The target is a response regulator receiver domain-containing protein from Roseateles: MLNSATPTVLLVDDVPETLETLSAVLSADGFQVKTAGSAQEALELISREQPGALVSDLDMPGMNGYELARQVRSLYPDEVLLIALSGTLPSGKNALTNCFGFDHLLGKPVPVSVLEGLLRLENA

The starting binder is a 73-residue helical minibinder: SRRERIRNMSIAQLEEAIANGKELIAAKEAKLAEMKADAEGDPERIESLERMIAGMKEILKEMQEELARKRAA

The predicted pose of the binder on its target:
């Protein structure tokens, strides 16, 4: 599903500074990046073009990242790499995360090298 | 599906996922309490977190039920 080594990555966070910073770093490292400031904006972008990966904050106003993930899985059951960001717990893949529809959960502040590793590995 | 993923988990995997799920829910409940105590709290964030916690608790309950089924089998 995902293209070669540089998938299209959709970043979702309601904090503009986080989007700008992470987008800049990923773009500089060769990723094709789109951003959304809300879950609703993310769904609009996804409806027009399926991303290779979605990286979303869980703790957003309105529709949260858990709800967004459920909608994405309804549209693309296994076709989009879903990575959740949370400031509440240390990162780690576990069965609960998979049951929420995410492939990975990363703690904030986002360890960019870990995120990029996941994005590249899932496209290999 | 979620139900299929849970059914395919071993007893050990269910035990670990339940423990981790309880910890995650507790952390989110603590955050919710902080947000509710903050006079400048954002109602949309509070409601969103409440729905997230409710969803997590439903999944936790499903895992606990499956664990009970596997232990009885």
């Amino acid at each position: 599903m995902l293209n070669s080594a540089t998938p299209t990555v959709l970043l979702v966070d309601d904090v503009p500074e986080t989007l700008e910073t992470l987008s800049a770093v990923l773009s500089a490292d060769g990723f094709q990046v789109k951003t959304a400031g809300s879950a609703q904006e993310a769904l609009e972008l996804i409806s027009r073009e399926q991303p290779g990966a979605l990286v979303s904050d869980l703790d957003m106003p309105g529709m949260n990242g858990y709800e967004l993930a459920r909608q994405v899985r309804s549209l693309y059951p296994d076709e989009v790499l879903l990575i959740a960001l949370s400031g509440t717990l240390p990162s780690g893949k576990n069965a609960l995360t998979n049951c929420f529809g995410f492939d990975h959960l990363l703690g904030k502040p986002v360890p960019v090298s870990v995120l990029e590793g996941l994005l590249r590995l899932e496209n290999a | 599906s979620r139900r299929e993923r849970i059914r395919n988990m071993s007893i050990a995997q269910l035990e670990e996922a339940i423990a981790n799920g309880k910890e995650l829910i507790a952390a989110k409940e603590a955050k919710l309490a902080e947000m509710k105590a903050d006079a400048e709290g954002d109602p949309e964030r509070i409601e969103s977190l409440e729905r997230m916690i409710a969803g997590m608790k439903e999944i936790l309950k499903e895992m606990q039920e499956e664990l009970a089924r596997k232990r009885a089998a």

The site is a mixed surface. Target L58, Y66, L89, C99 and F100 offer hydrophobic contact, the loop from D59 to N64 exposes backbone groups for hydrogen bonding, and D14, E67, R70, R73 and D78 add charge. All structures and changes in binding described here are computed, and none has been checked by experiment.

Each candidate mutates the incumbent, the best design so far, and is compared with it. Mutations are always in the binder, and target residues are labelled as such.

## Candidate 1: R51E and G55R

This pair ranks far lower, with no reliable pose. In the incumbent, R51 on helix 3 forms a salt bridge with target E67 and hydrogen-bonds to the target G62 backbone. Glutamate would face a like charge there, while arginine at 55 adds bulk close to target Y66.

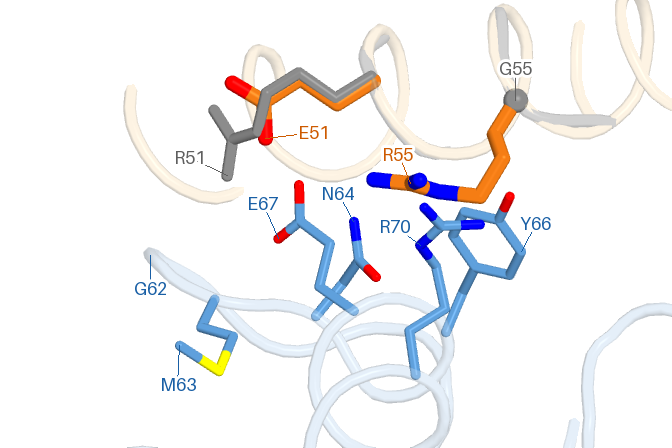
R51E and G55R laid onto the incumbent's pose near target G62, Y66 and E67, with old side chains gray, new ones orange and target residues blue. Throughout, dashed lines are the polar contacts of just the one model drawn; the discussion ignores those that don't recur across predictions.

## Candidate 2: A17K and S48V

The modelled interaction gets much weaker, and the binder cannot be placed with confidence. A17 only grazes target A95, but S48 hydrogen-bonds to target N64 and the backbone of target M60 and G62. Valine has no hydroxyl for that network, making it the likelier cause.

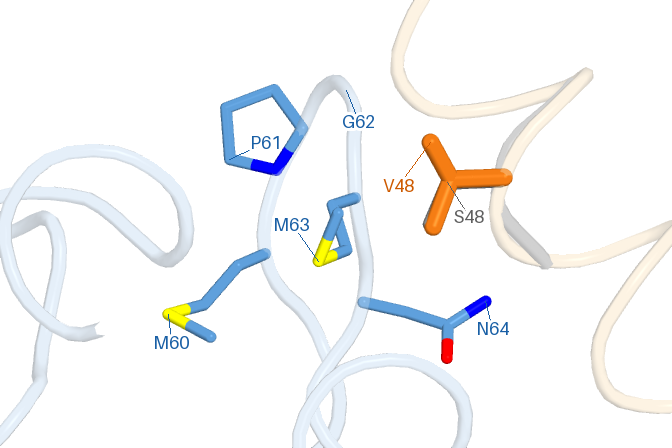
S48V laid onto the incumbent's pose beside target M60, G62 and N64.

## Candidate 3: L24F and R45Q

The ranking is essentially unchanged, so the incumbent stays. On helix 2, F24 keeps leucine's contacts with target L89 and F100 and reaches further, including to target L58 and L105. Q45 loses arginine's salt bridge to target D14 and its bond to the target D59 backbone. Gain and loss may cancel.

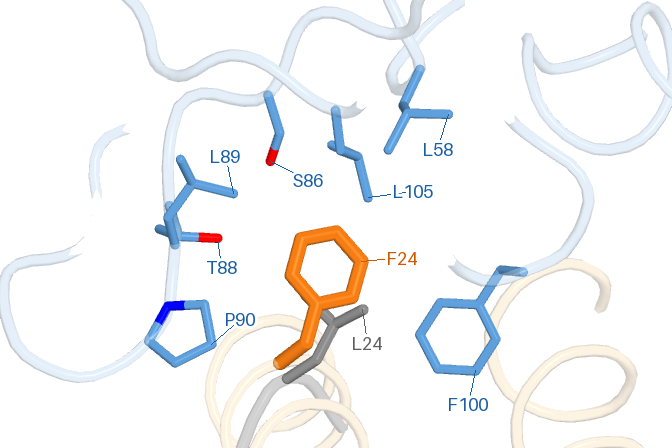
L24F among target L58, L89, F100 and L105.

## Candidate 4: K28M and E44K

These mutations are computed to be unfavorable, and the pose is uncertain. K28 pairs with target D59 and hydrogen-bonds to target S86 and T88, roles that methionine cannot fill. E44 merely rests against target P61, so it has less to lose.

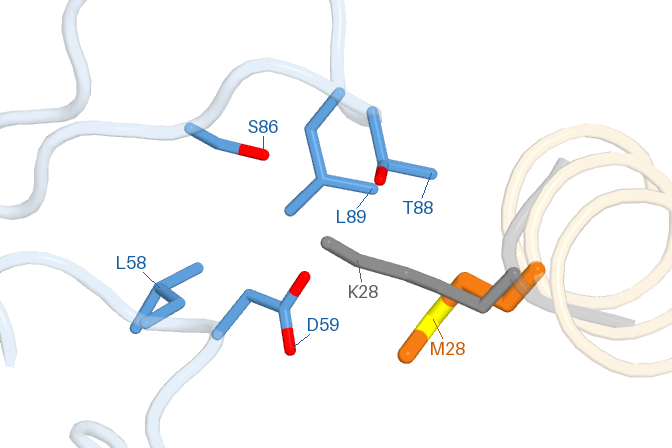
K28M near target D59, S86 and T88.

## Candidate 5: L24I and G55V

The candidate ranks lower and yields no dependable pose. Both new side chains branch close to the backbone. Isoleucine may fit target L89 and F100 less well than leucine, or valine may crowd target Y66.

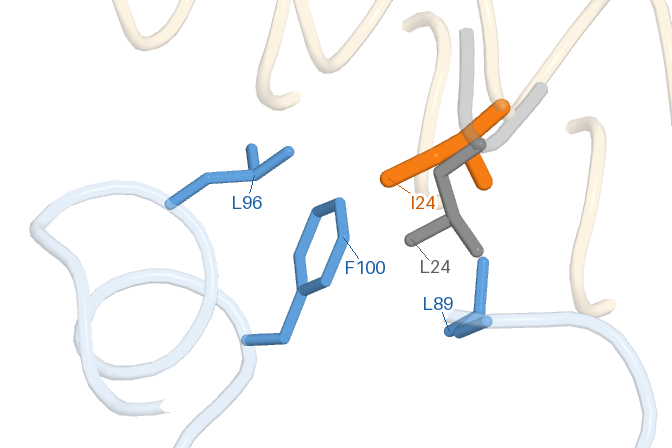
L24I beside target L89, L96 and F100.

## Candidate 6: D42V and S48E

Predicted binding falls sharply, again without a trustworthy pose. D42, in a loop, only brushes target P61. Glutamate at 48 is polar but longer than serine, and probably cannot donate hydrogen bonds to the target's backbone carbonyls as a hydroxyl does.

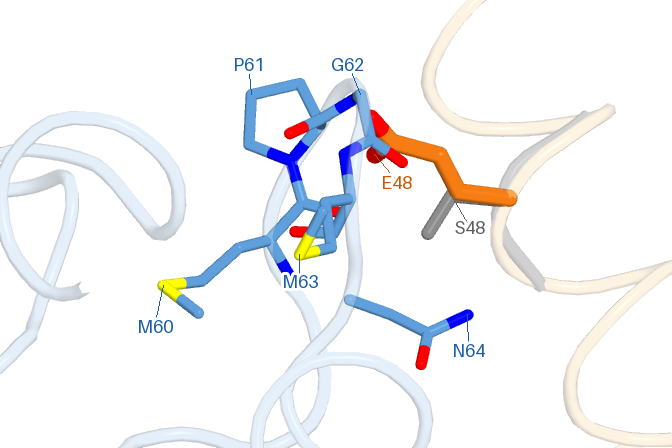
S48E laid onto the incumbent's pose against the target loop from M60 to N64.

## Candidate 7: I6L and G55D

The modelled interaction weakens, and no convincing pose emerges. I6 on helix 1 lies against target C99, and leucine is a conservative replacement. Arginine, valine and aspartate at 55 have now all accompanied losses, suggesting little room beside target Y66, though none is tested alone.

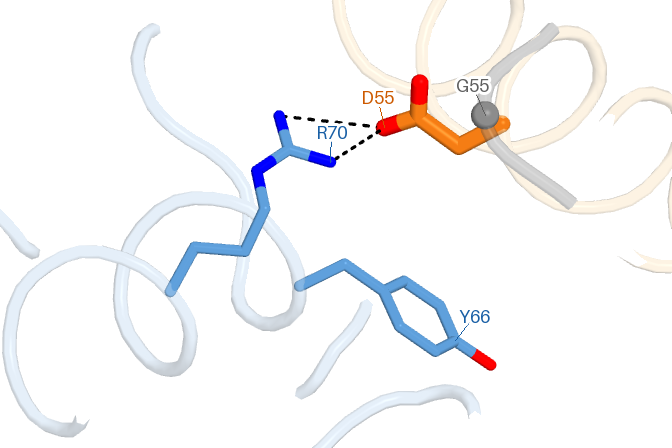
G55D near target Y66 and R70.

## Candidate 8: R2E and E40K

This candidate ranks far higher and becomes the incumbent. R2 touches target C99 but sits close to the like charge of target R70. E2 only skims target F100 and G101, so relief of repulsion is a plausible explanation. Position 40 makes no lasting contact before or after, though its share cannot be separated. Elsewhere, E23 gains a salt bridge to target K93, K31 meets target T88, and E44 bonds to the target G62 backbone.

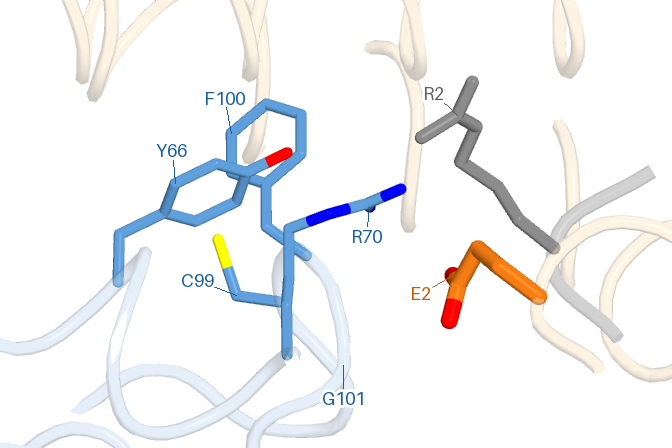
R2E near target R70, C99, F100 and G101.

## Candidate 9: N20H and E44P

The pair is computed to be unfavorable. H20 touches target L96 just as asparagine does. P44, however, loses the hydrogen bond to target G62 and most of its contact with target P61 and G62. Lysine will offer a useful comparison here, since proline can also disturb the helix itself.

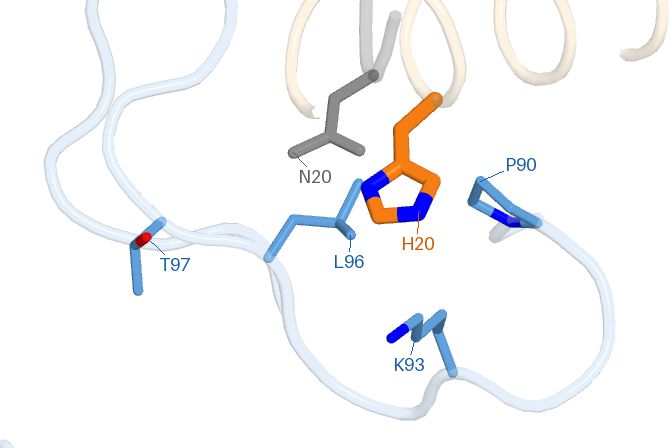
N20H beside target L96 and T97.

## Candidate 10: A27M and R51I

A much lower ranking follows. M27 makes fuller contact with target T88 and L89 than alanine does. I51 still touches target E67 but loses both that salt bridge and the bond to target G62, and E23 parts from target K93. Together with candidate 1, this suggests that position 51 needs arginine's polar tip.

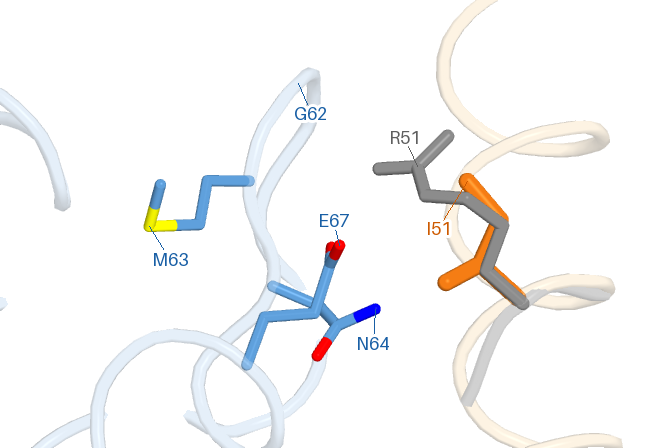
R51I near target G62 and E67.

## Candidate 11: E2F and L24M

Predicted binding holds level, and neither mutation is kept. F2 spreads over target Y66, R70, R73, F100 and G101, while M24 adds target L89 and L105 to leucine's contact with F100. More contact brings no evident benefit. Position 2 apparently need not be acidic, which fits the idea that removing arginine is what helps.

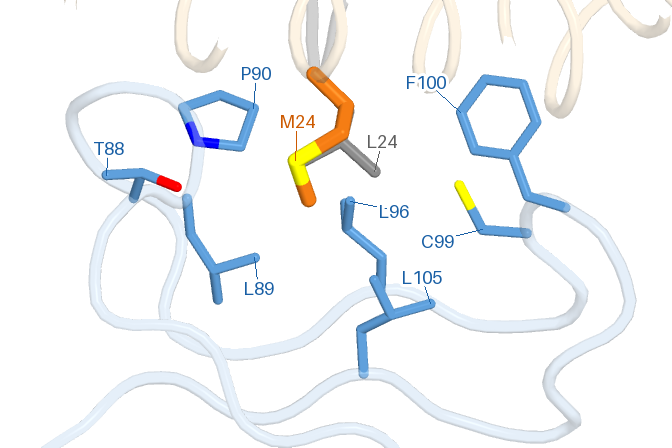
L24M among target L89, F100 and L105.

## Candidate 12: K28E and L60I

This one ranks about the same, leaving the incumbent in place. E28 keeps a hydrogen bond to target T88 but loses its links to target D59 and S86. Binder K31 takes over the salt bridge to target D59, which may explain why the charge reversal is tolerated. I60 sits more firmly against target F100 than leucine does.

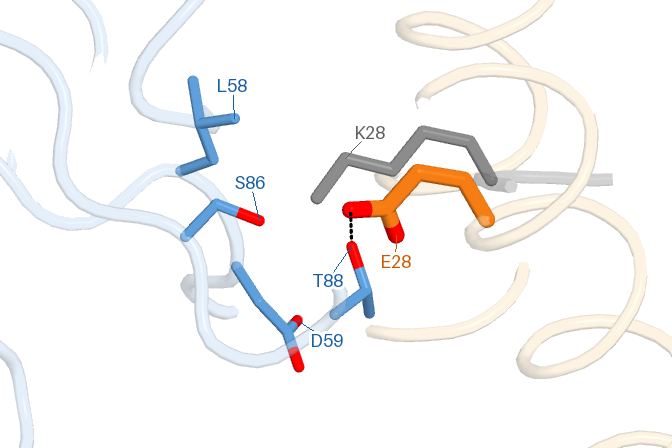
K28E near target D59, S86 and T88.

## Candidate 13: L24K and A27L

The computed effect is strongly unfavorable, with no credible pose. Lysine puts a charge where leucine meets target F100, likely a costly place to bury one. L27 also adds bulk where alanine just reaches target T88, L89 and P90.

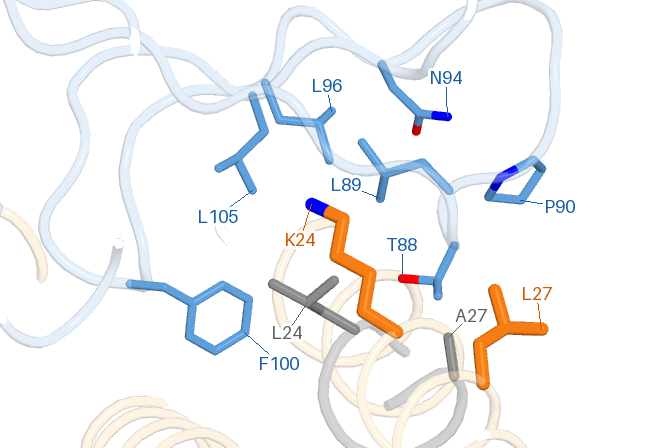
L24K and A27L near target T88, L89, P90 and F100.

## Candidate 14: E23R and M52F

The candidate drops far below the incumbent and cannot be posed reliably. R23 would replace a salt bridge to target K93 with repulsion. Flexible M52 nestles among target L58, N64 and Y66, where a rigid ring may not fit. Either could account for the loss.

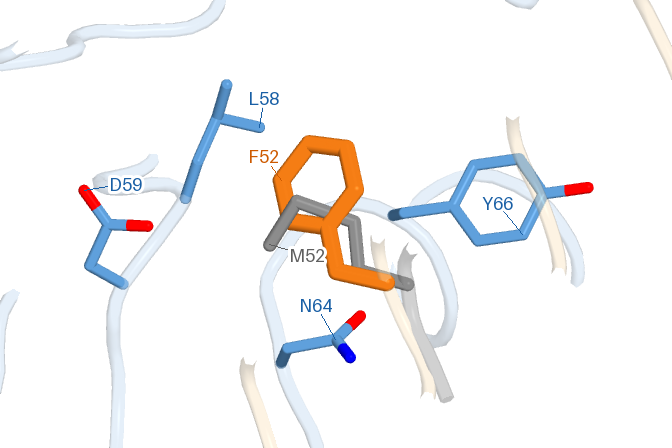
M52F among target L58, N64 and Y66.

## Candidate 15: E2D and K28M

The modelled interaction becomes much weaker. D2 does gain a salt bridge to target R70, but M28 trades its polar links to target D59, S86 and T88 for contact with target L89. R45 now pairs with target D59, while E44 loses target G62. Both candidates with K28M rank lower, whereas K28E holds level, hinting that this position needs a hydrogen-bonding side chain.

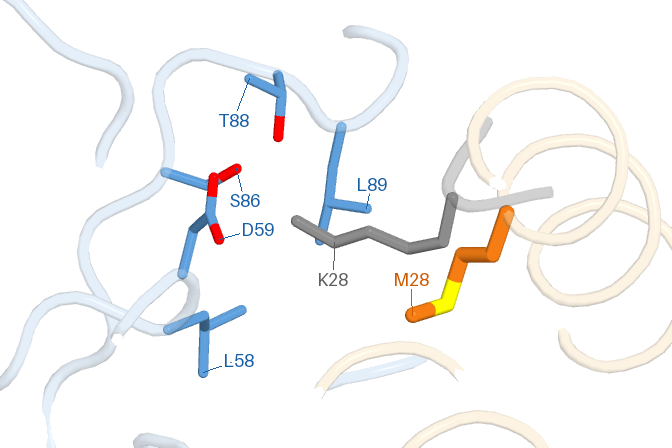
K28M near target D59, S86, T88 and L89.

## Candidate 16: N8R and I59D

These mutations are computed to be strongly favorable, and both pass into the new incumbent. N8 has no regular partner, whereas R8 forms a salt bridge with target D78. Binder D59 retains isoleucine's contact with target F100 while adding a hydrogen bond to target Y66 and a salt bridge to target R70. Both new charges thus meet their opposites, and either may contribute. Q13, E16 and N20 also gain hydrogen bonds along target T97 and N98.

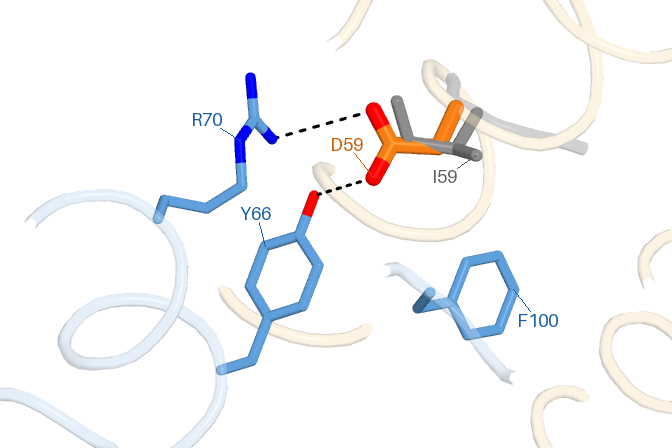
I59D beside target Y66, R70 and F100.

## Candidate 17: K36L and G41A

The ranking hardly moves, and the incumbent is retained. Neither position, on helix 2 and in the following loop, engages the target consistently before or after mutation.

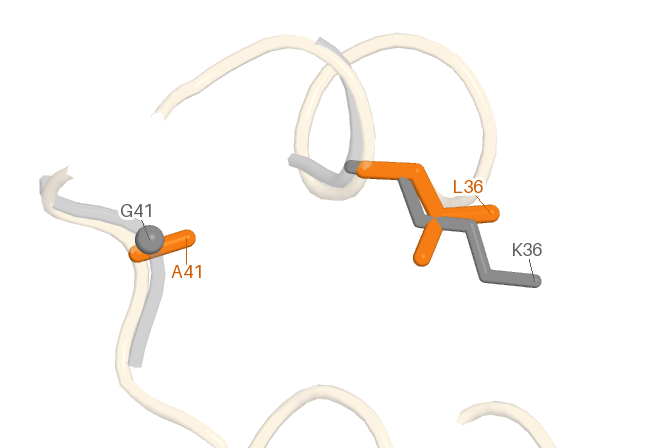
K36L and G41A, with no target residue close enough to draw.

## Candidate 18: E44K and M63Q

No clear change in binding is predicted, so neither is adopted. K44 gives up the bond to target G62 and loosens from target P61, while Q63 largely withdraws from target F100. These contacts seem dispensable. That points toward K28M as the problem in candidate 4, and toward proline itself or N20H in candidate 9.

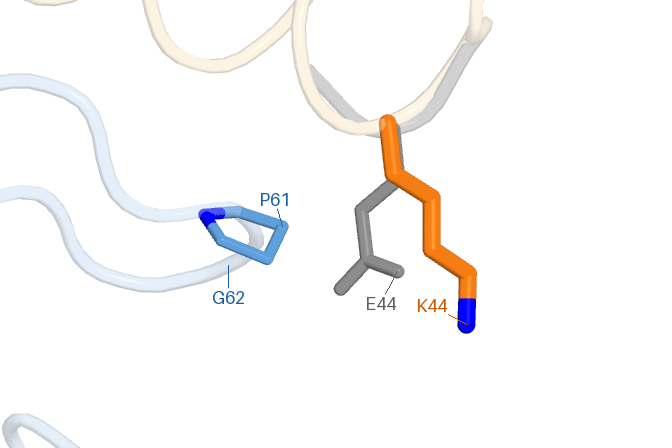
E44K near target P61 and G62.

## Candidate 19: A19S and E62F

The candidate ranks higher and replaces the incumbent. Neither position has a persistent target contact before or after, so direct contacts do not explain the gain. The effect may be indirect: S1 now forms a backbone hydrogen bond with target R73, E2 bonds to the target G101 backbone, and R5 rests against target P77.

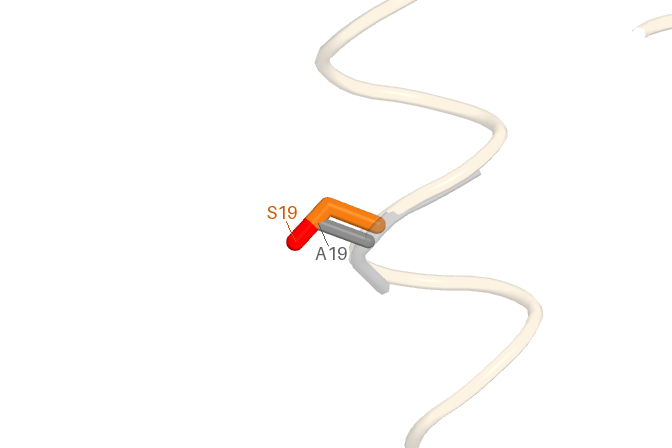
A19S, with no target residue close enough to draw.

## What the target wants

The best design overall is candidate 19, which carries R2E, N8R, A19S, E40K, I59D and E62F. It ranks far above the start and has a confidently predicted interface: SERERIRRMSIAQLEEAISNGKELIAAKEAKLAEMKADAKGDPERIESLERMIAGMKEDLKFMQEELARKRAA

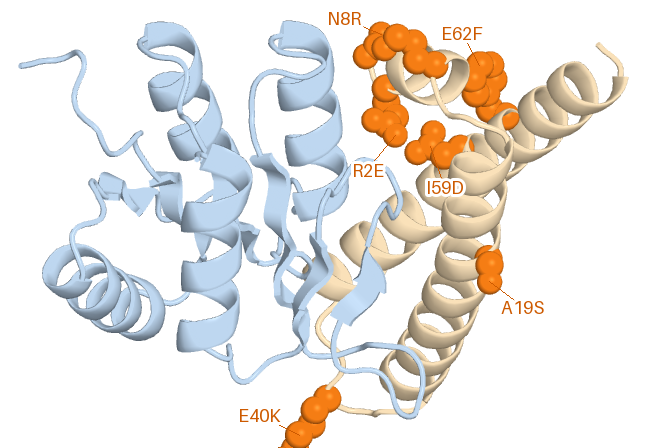
The whole final complex, with the target pale blue, the binder pale orange and the side chains that differ from the start as orange spheres.

Because the mutations come in pairs, single-position preferences remain inferences. On helix 3, the predictions favor a small hydroxyl at 48 for the target's M60 to N64 loop, arginine at 51 for target E67, flexible methionine at 52, and glycine at 55 beside target Y66. On helix 2, they favor leucine, methionine or phenylalanine at 24 against target F100, a small residue at 27, and a hydrogen-bonding side chain at 28, with a lysine at 28 or 31 to meet target D59.

The largest predicted gains accompany better charge matching: removing arginine from position 2 near target R70, placing aspartate at 59 opposite that same residue, and adding arginine at 8 for target D78. Glutamate at 23 likewise suits target K93.

The predictions argue against burying charge at 24, enlarging 48 or 55, and replacing the polar groups at 28 and 51 with hydrophobic ones. Extra hydrophobic contact alone shows no clear computed benefit.